Substitutions in an antibody Fv against a Ruminococcus acyl carrier protein

The target was an acyl carrier protein from Ruminococcus: MFEIMKKVLEEEYGITDIAPDMNIRRDLGLSSFDLMNLICIVEERFGIELDEEQYRHLTTVGEMCDMVGALAEKQGI

The starting Fv, with its heavy chain (HC) and light chain (LC) each numbered sequentially, was: VH: EVQLVQSGAEVKKPGSSVKVSCKASGYIVSDEPLHWVRQAPGQSLEWIGYILDAKRITDYNQKFKNRATLTVDNPTNTAYMELSSLRSEDTAFYYCVNMKLSASYWGQGTLVTVSS VL: DIQLTQSPSTLSASVGDRVTITCRASESDDDEDDNFVTWFQQKPGKAPKLLMYANSNLASGVPSRFSGSGSGTEFTLTISSLQPDDFATYYCQQVVGEIVSFGQGTKVEVK

Backbone model:
Amino acid sequence: MFEIMKKVLEEEYGITDIAPDMNIRRDLGLSSFDLMNLICIVEERFGIELDEEQYRHLTTVGEMCDMVGALAEKQGI
Amino acid sequence: EVQLVQSGAEVKKPGSSVKVSCKASGYIVSDEPLHWVRQAPGQSLEWIGYILDAKRITDYNQKFKNRATLTVDNPTNTAYMELSSLRSEDTAFYYCVNMKLSASYWGQGTLVTVSS
Amino acid sequence: DIQLTQSPSTLSASVGDRVTITCRASESDDDEDDNFVTWFQQKPGKAPKLLMYANSNLASGVPSRFSGSGSGTEFTLTISSLQPDDFATYYCQQVVGEIVSFGQGTKVEVK
Repeated sequence: MFEIMKKVLEEEYGITDIAPDMNIRRDLGLSSFDLMNLICIVEERFGIELDEEQYRHLTTVGEMCDMVGALAEKQGI
Repeated sequence: EVQLVQSGAEVKKPGSSVKVSCKASGYIVSDEPLHWVRQAPGQSLEWIGYILDAKRITDYNQKFKNRATLTVDNPTNTAYMELSSLRSEDTAFYYCVNMKLSASYWGQGTLVTVSS
Repeated sequence: DIQLTQSPSTLSASVGDRVTITCRASESDDDEDDNFVTWFQQKPGKAPKLLMYANSNLASGVPSRFSGSGSGTEFTLTISSLQPDDFATYYCQQVVGEIVSFGQGTKVEVK
């Protein structure tokens, strides 16, 4: 999951040298709207559905990858 | 390629409403946050609000909260901004904008003139 | 409630000059450890064009004479050697929570 997410961040946002412990806002500089857009890209790519409660509390790249990976398994992906 | 194509210029009387369209191509407009921004001639940019239609989210700058309405028509891949109770100070170019961190896609702008 | 104030509002410069534009936020949001600004360039009759994002990253196709820095409540855009194509109005933008704010703009005009 992390390597796929890393490619998405590089391709869509031009962000390189991504580590799992990086803070989405503080280290990557993603606004709330950048995060919303990223979530929509991820939902479409992995066939999952996230709600605001699930993604508004994400802090790090690793947390996002763990949540997406868990939801993809739960929804049969 | 992402493109946003807006409806043509409009002349309105005070107290009326205007509805500006924004047709997207190259992506599904419902699936990404779409912002509306205006600019009075010779003035700065002013954010109106955004819509993320797939999540049924809209939110507005407090200044416009009671007058602006943002919608999406999925079959036509078209977003709309409606502004009611128009005043002369609403004379501006209105833009739809897809704002990403490393890229932004702007409509060509729609001049709305409110003449007393 | 975040207000972005740019200085100067208008700047007269010559080709080759070093130009610095400042964007100051009225306050730092306690929910944001680091604030980031986006810079736009706008020429008359055109929509704004993305110039820089996350304080210091150049948008695609933007020349390396543009640079940016800043943190907290103060951010700068610098043009190391002004070119004829750089006469334009520059806007900073910040997103705090789900609120988008723009600076009032800085017009860079020929001296």

Every structure and outcome here came from a structure prediction model, and none was tested by experiment.

The first mutant combined HC P33A with LC D33R, and it scored about level with the starting design. In CDR-H1, HC Pro33 had rested against the target's Met36 and Asn37, and alanine exchanged that packing for a hydrogen bond from its backbone to Asn37. In CDR-L1, LC Asp33 had formed a salt bridge with target Arg26, whereas arginine, carrying the same charge as that neighbour, only grazed it. Gains and losses may have cancelled, and the starting design remained the running best.

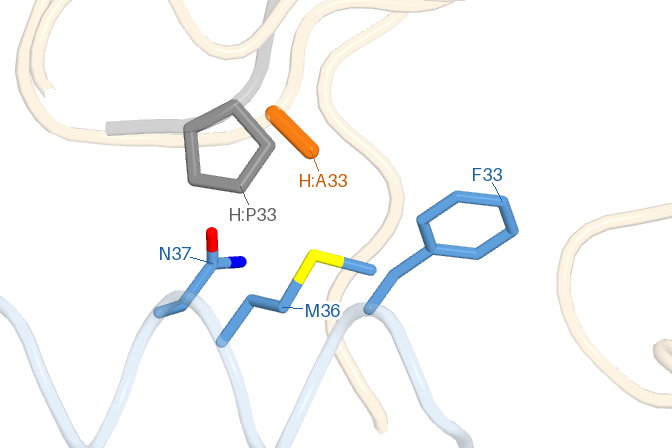
HC P33A beside target Phe33, Met36 and Asn37, with the old side chain in gray, the new one in orange and the target's residues in blue. Each close-up shows one of several predicted models, with close polar atoms joined by dashes; the text goes by what most predictions agree on, which may be fewer bonds.

Next came HC D31K with LC F36H, which scored above the starting design. HC Asp31, in CDR-H1, had sat close to the target's Glu44, acid against acid, and lysine turned that pairing into a salt bridge. LC Phe36, in CDR-L1, had lain against target Arg26 and Gly29. Histidine kept a flat ring on Gly29 and, having ring nitrogens, also formed hydrogen bonds with the backbone of target Arg25 and Arg26. Either substitution could have been responsible, and both were carried forward.

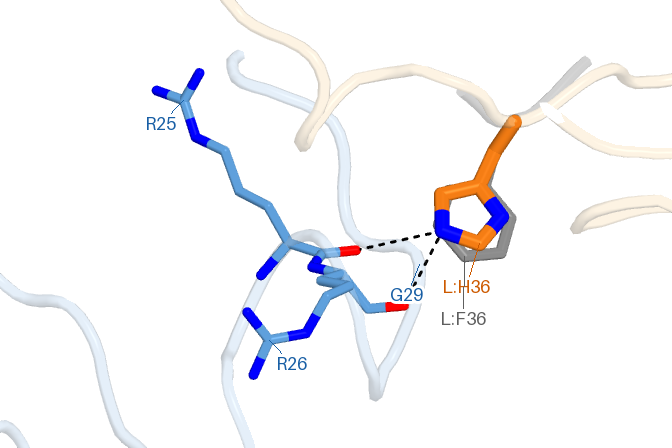
LC F36H with target Arg25, Arg26 and Gly29.

HC S104A, in CDR-H3, scored much the same as the running best. Neither serine nor alanine made any lasting contact with the target, so the hydroxyl presumably had little to contribute there. Serine stayed.

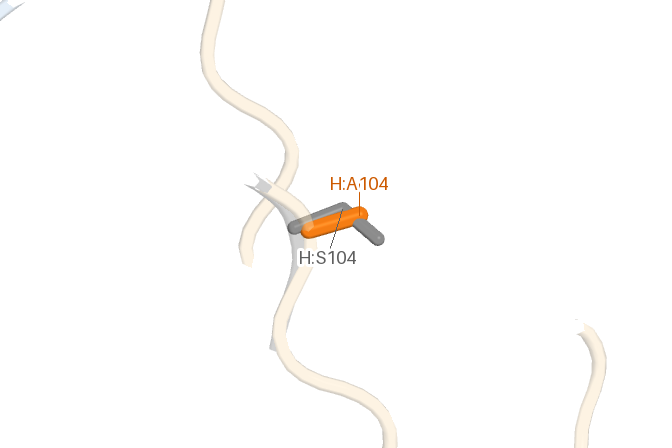
HC S104A, with no target residue near enough to be drawn.

The pair LC H36F and LC V100T scored below the running best. Restoring phenylalanine replaced the hydrogen bonds to the backbone of target Arg25 and Arg26 with simple packing. In CDR-L3, LC Val100 had pressed against the target's Phe33, while threonine, similar in shape but more polar, hardly reached the ring. The salt bridge from HC Lys31 to target Glu44 also disappeared. With several losses at once, the drop could not be assigned to one substitution, and neither was kept.

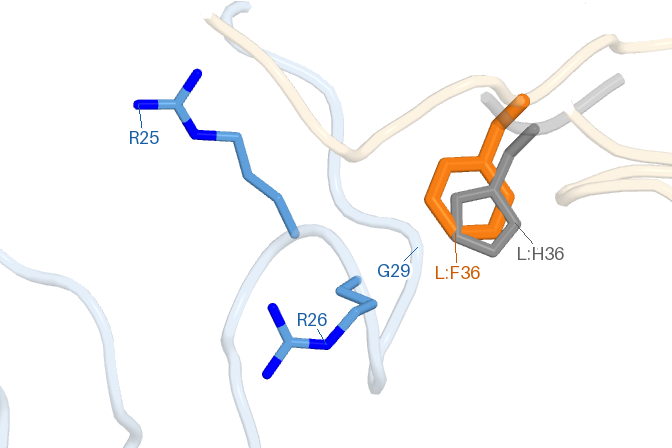
LC H36F beside target Arg25, Arg26 and Gly29.

With HC P33V alone, the design scored above the running best. By this stage HC Pro33 touched target Phe33 and Asn37 but no longer Met36. Valine reached all three and made a backbone hydrogen bond to Asn37, plausibly through the amide hydrogen that proline lacks. Alanine had made such a bond too, without a net gain, which suggested that valine's branched hydrophobic side chain mattered, although alanine had been tested alongside another substitution. HC Val33 joined the running best.

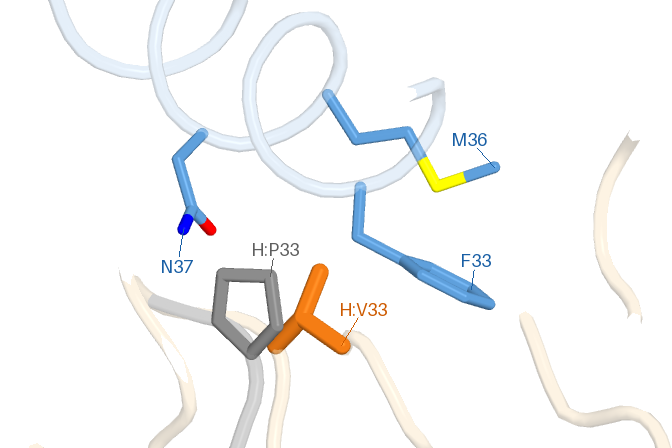
HC P33V with target Phe33, Met36 and Asn37.

A mutant carrying HC K31T and LC D30E scored on a par with the running best. Threonine gave up the salt bridge to target Glu44 and only brushed Asn37 and Cys40, while LC position 30, in CDR-L1, had no stable contact with either acid in place. The Glu44 bridge therefore looked dispensable, though a new one between LC Asp33 and target Arg25 may have compensated. The running best was unchanged.

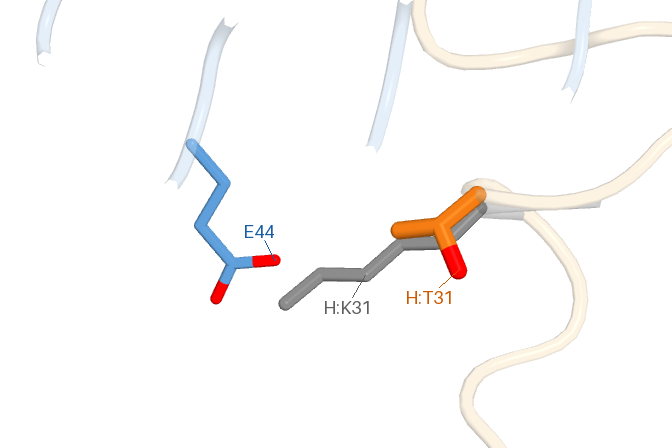
HC K31T and target Glu44.

HC E32Q and HC S102N came together, and the result scored above the running best. In CDR-H1, HC Glu32 had scarcely met target Asn37, and the neutral glutamine settled against it. In CDR-H3, HC Ser102 had only skimmed target Tyr13, whereas asparagine packed against that residue and hydrogen bonded to its backbone. Nearby, HC Lys100 gained contact with Tyr13 and a hydrogen bond to the backbone of target Glu12, so the longer amide side chain may have helped seat the loop. Both substitutions were carried forward, their separate shares still unknown.

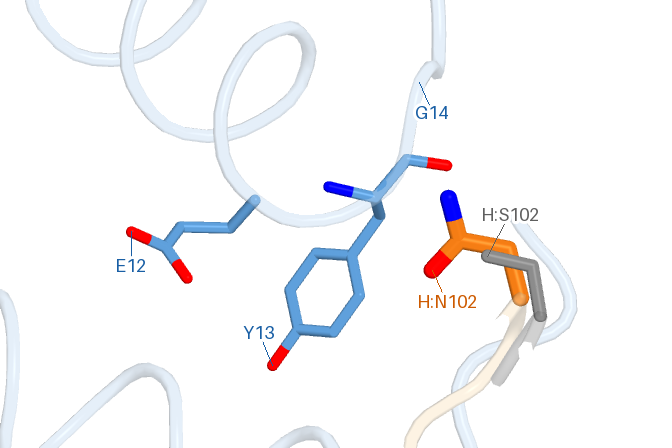
HC S102N beside target Glu12, Tyr13 and Gly14.

LC D34T with LC G97R scored no differently to speak of. LC Asp34, in CDR-L1, had made only glancing contact with target Arg25, and threonine made none that lasted. In CDR-L3, LC Gly97 bonded to target Ser32 through its backbone, and arginine preserved that bond without adding a side-chain contact. Neither substitution was adopted.

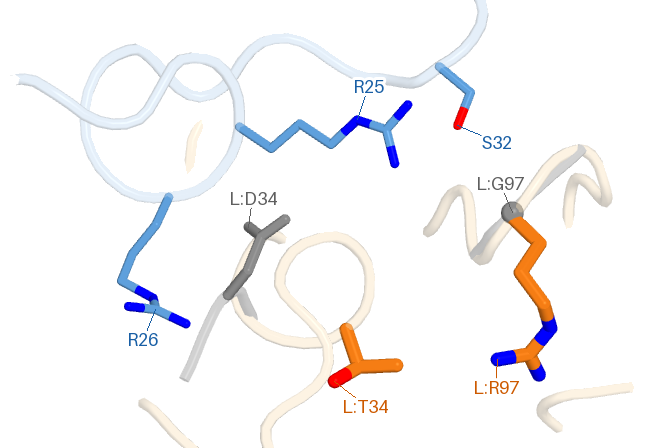
LC G97R and LC D34T with target Arg25, Arg26 and Ser32.

The combination of HC N102Q and LC V100F scored about even with the running best. Glutamine still lay against target Tyr13, and its hydrogen bond moved to the backbone of Glu12, consistent with an amide doing similar work at a longer reach. Phenylalanine at LC position 100 met target Phe33 as valine had. Both sites seemed to accept a larger side chain of similar chemistry, but the running best stood.

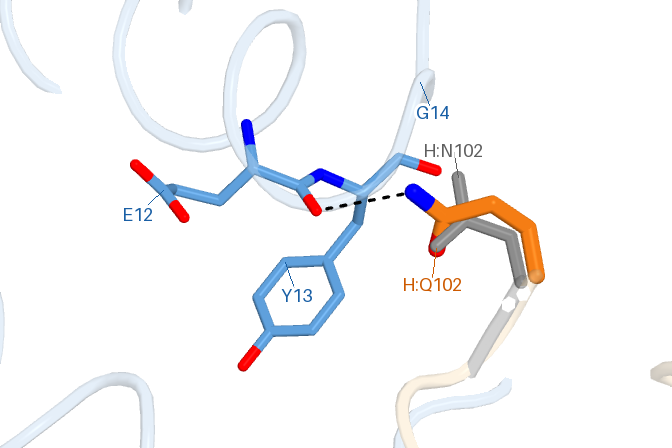
HC N102Q with target Glu12, Tyr13 and Gly14.

On its own, LC D34Y left the design scoring roughly where it had been. The faint contact between the aspartate and target Arg25 went, and the tyrosine ring found no steady partner. As with threonine, this position appeared to lie at the fringe of the interface, and the aspartate was retained.

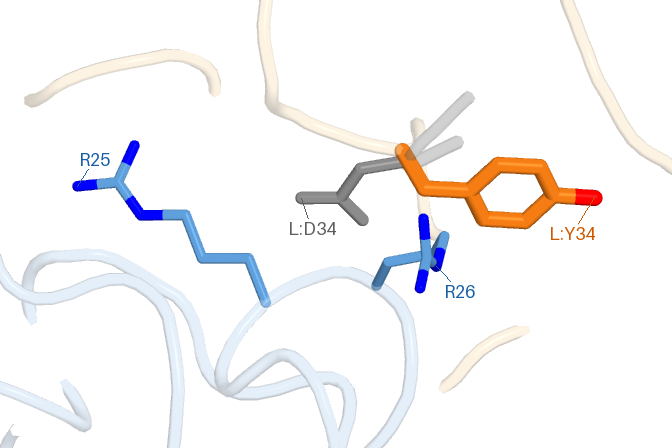
LC D34Y with target Arg25 and Arg26.

When HC Y50L was paired with HC L101T, the mutant scored below the running best. HC Tyr50, in CDR-H2, had covered target Phe33 and Met36, and the smaller leucine reached only Phe33. HC Leu101, in CDR-H3, had nestled among target Tyr13, Ile15, Gly29 and Leu30. Threonine lost that packing, kept the backbone bond to target Asp34, and added hydrogen bonds to Asp34 and the backbone of Ser31. The new polar contacts apparently did not repay the hydrophobic contact lost across the two sites, though either substitution might have dominated. Both were discarded.

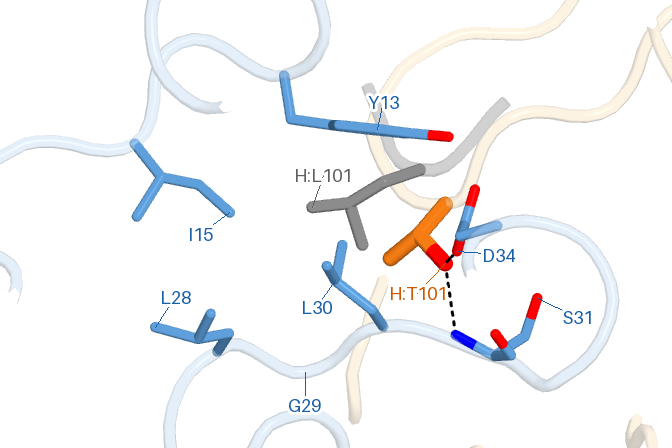
HC L101T among target Tyr13, Ile15, Gly29, Leu30, Ser31 and Asp34.

LC E98Y, in CDR-L3, scored close to level with the running best. The glutamate had touched target Phe33 and Met36 while sitting near the like-charged Glu52. Tyrosine removed that charge, kept both contacts and extended to target Ser32. This looked like favourable chemistry, and the contacts did not explain why it brought no gain. The substitution was not kept.

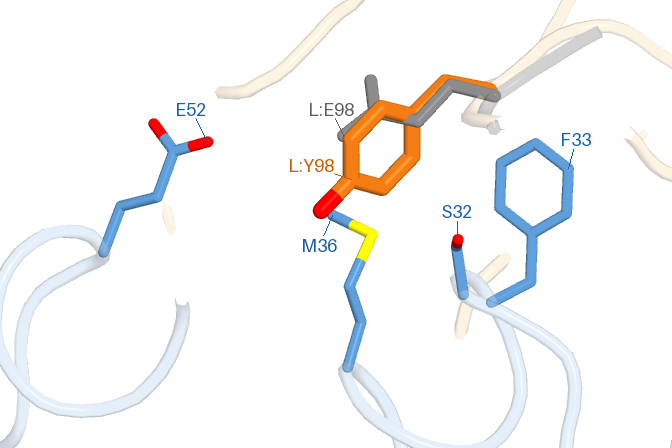
LC E98Y with target Ser32, Phe33, Met36 and Glu52.

Another mutant joined HC N102S to LC E32D, and it scored below the running best. Back at serine, HC position 102 lost its packing and hydrogen bond with target Tyr13, and HC Lys100 lost its own contact with Tyr13 and its bond to the Glu12 backbone. LC position 32, in CDR-L1, merely grazed target Arg26 with either acid. The loss of asparagine was thus the likelier cause, and neither substitution went forward.

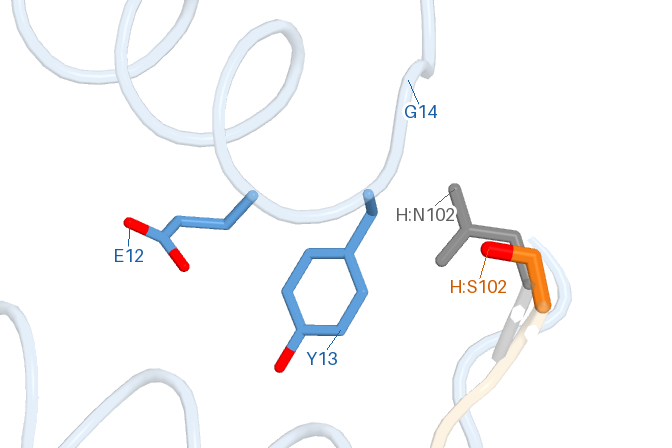
HC N102S beside target Glu12, Tyr13 and Gly14.

The single substitution HC L101N scored about the same as the running best. Asparagine let go of target Ile15 and Gly29 but still lay against Tyr13 and Leu30, with the backbone bond to Asp34 intact. So this position did not strictly need a hydrophobic residue. The earlier threonine mutant may have suffered from losing Tyr13 and Leu30 as well, or from the accompanying HC Y50L. Leucine stayed in place.

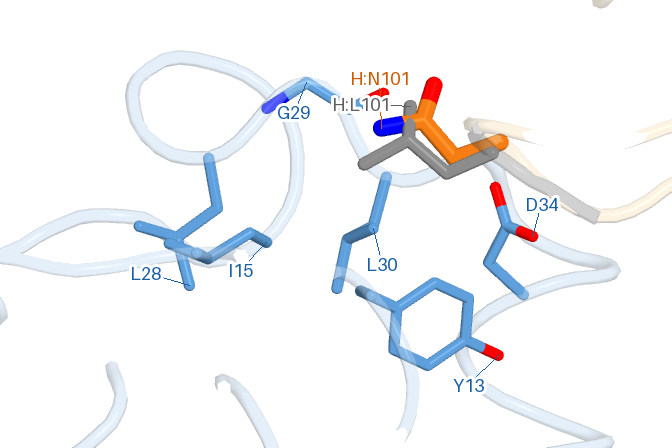
HC L101N among target Tyr13, Ile15, Gly29, Leu30 and Asp34.

Together, HC H35Y and HC N102M scored below the running best. At HC position 35, in CDR-H1, tyrosine leaned on target Phe33 as histidine had. Methionine lay against target Tyr13 and Gly14 but had no amide to bond with the backbone, and HC Lys100 lost its hold on target Glu12 and Tyr13, salt bridge included. That echoed the serine result and pointed to HC position 102, although a cost from the bulkier tyrosine could not be excluded. Both were dropped.

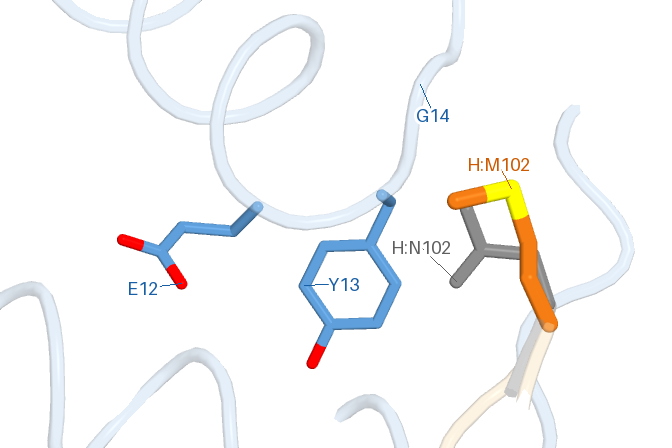
HC N102M with target Glu12, Tyr13 and Gly14.

The best design overall carried HC D31K, E32Q, P33V and S102N together with LC F36H. It scored far above the starting design, and its interface was predicted with confidence. Its sequence was: VH: EVQLVQSGAEVKKPGSSVKVSCKASGYIVSKQVLHWVRQAPGQSLEWIGYILDAKRITDYNQKFKNRATLTVDNPTNTAYMELSSLRSEDTAFYYCVNMKLNASYWGQGTLVTVSS VL: DIQLTQSPSTLSASVGDRVTITCRASESDDDEDDNHVTWFQQKPGKAPKLLMYANSNLASGVPSRFSGSGSGTEFTLTISSLQPDDFATYYCQQVVGEIVSFGQGTKVEVK

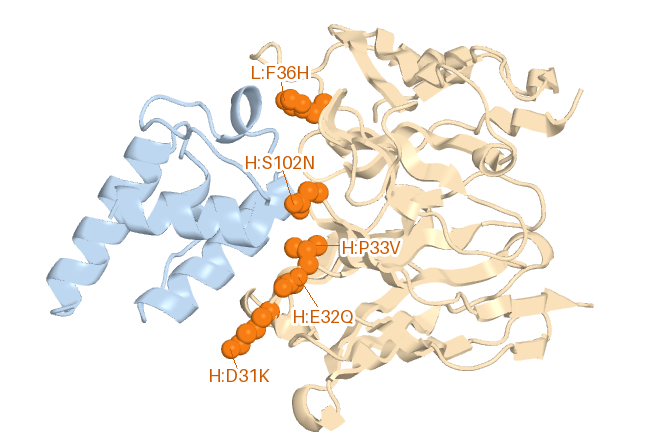
The whole final complex, with the target in pale blue, the binder in pale orange and the side chains that differ from the start as orange spheres.

Taken together, the predictions favoured a binder that covered the target's Phe33 and Met36 with hydrophobic or aromatic side chains. HC Val33, the one improvement made in isolation, did this while bonding to target Asn37 through its backbone. HC His35, Tyr50 and Leu52 and LC Val95 and Val100 shared the same patch, and HC Gln32 rested on Asn37. At target Glu12 and Tyr13, the preference appeared to be for an amide, asparagine or glutamine, at HC position 102, alongside HC Lys100 and a side chain at HC position 101 able to reach target Tyr13 and Leu30. A hydrogen-bonding ring, LC His36, seemed to suit the backbone of target Arg25 and Arg26. HC Lys55 and Lys31 met the target's Glu43 and Glu44, though Lys31 proved replaceable.

The predictions argued against proline at HC position 33 and, less certainly because the substitutions came in pairs, against serine or methionine at HC position 102, phenylalanine at LC position 36, and smaller or more polar residues that withdrew from target Phe33 and Met36. They gave no reason to alter HC position 104 or LC positions 30 and 34, which had little or no contact with the target.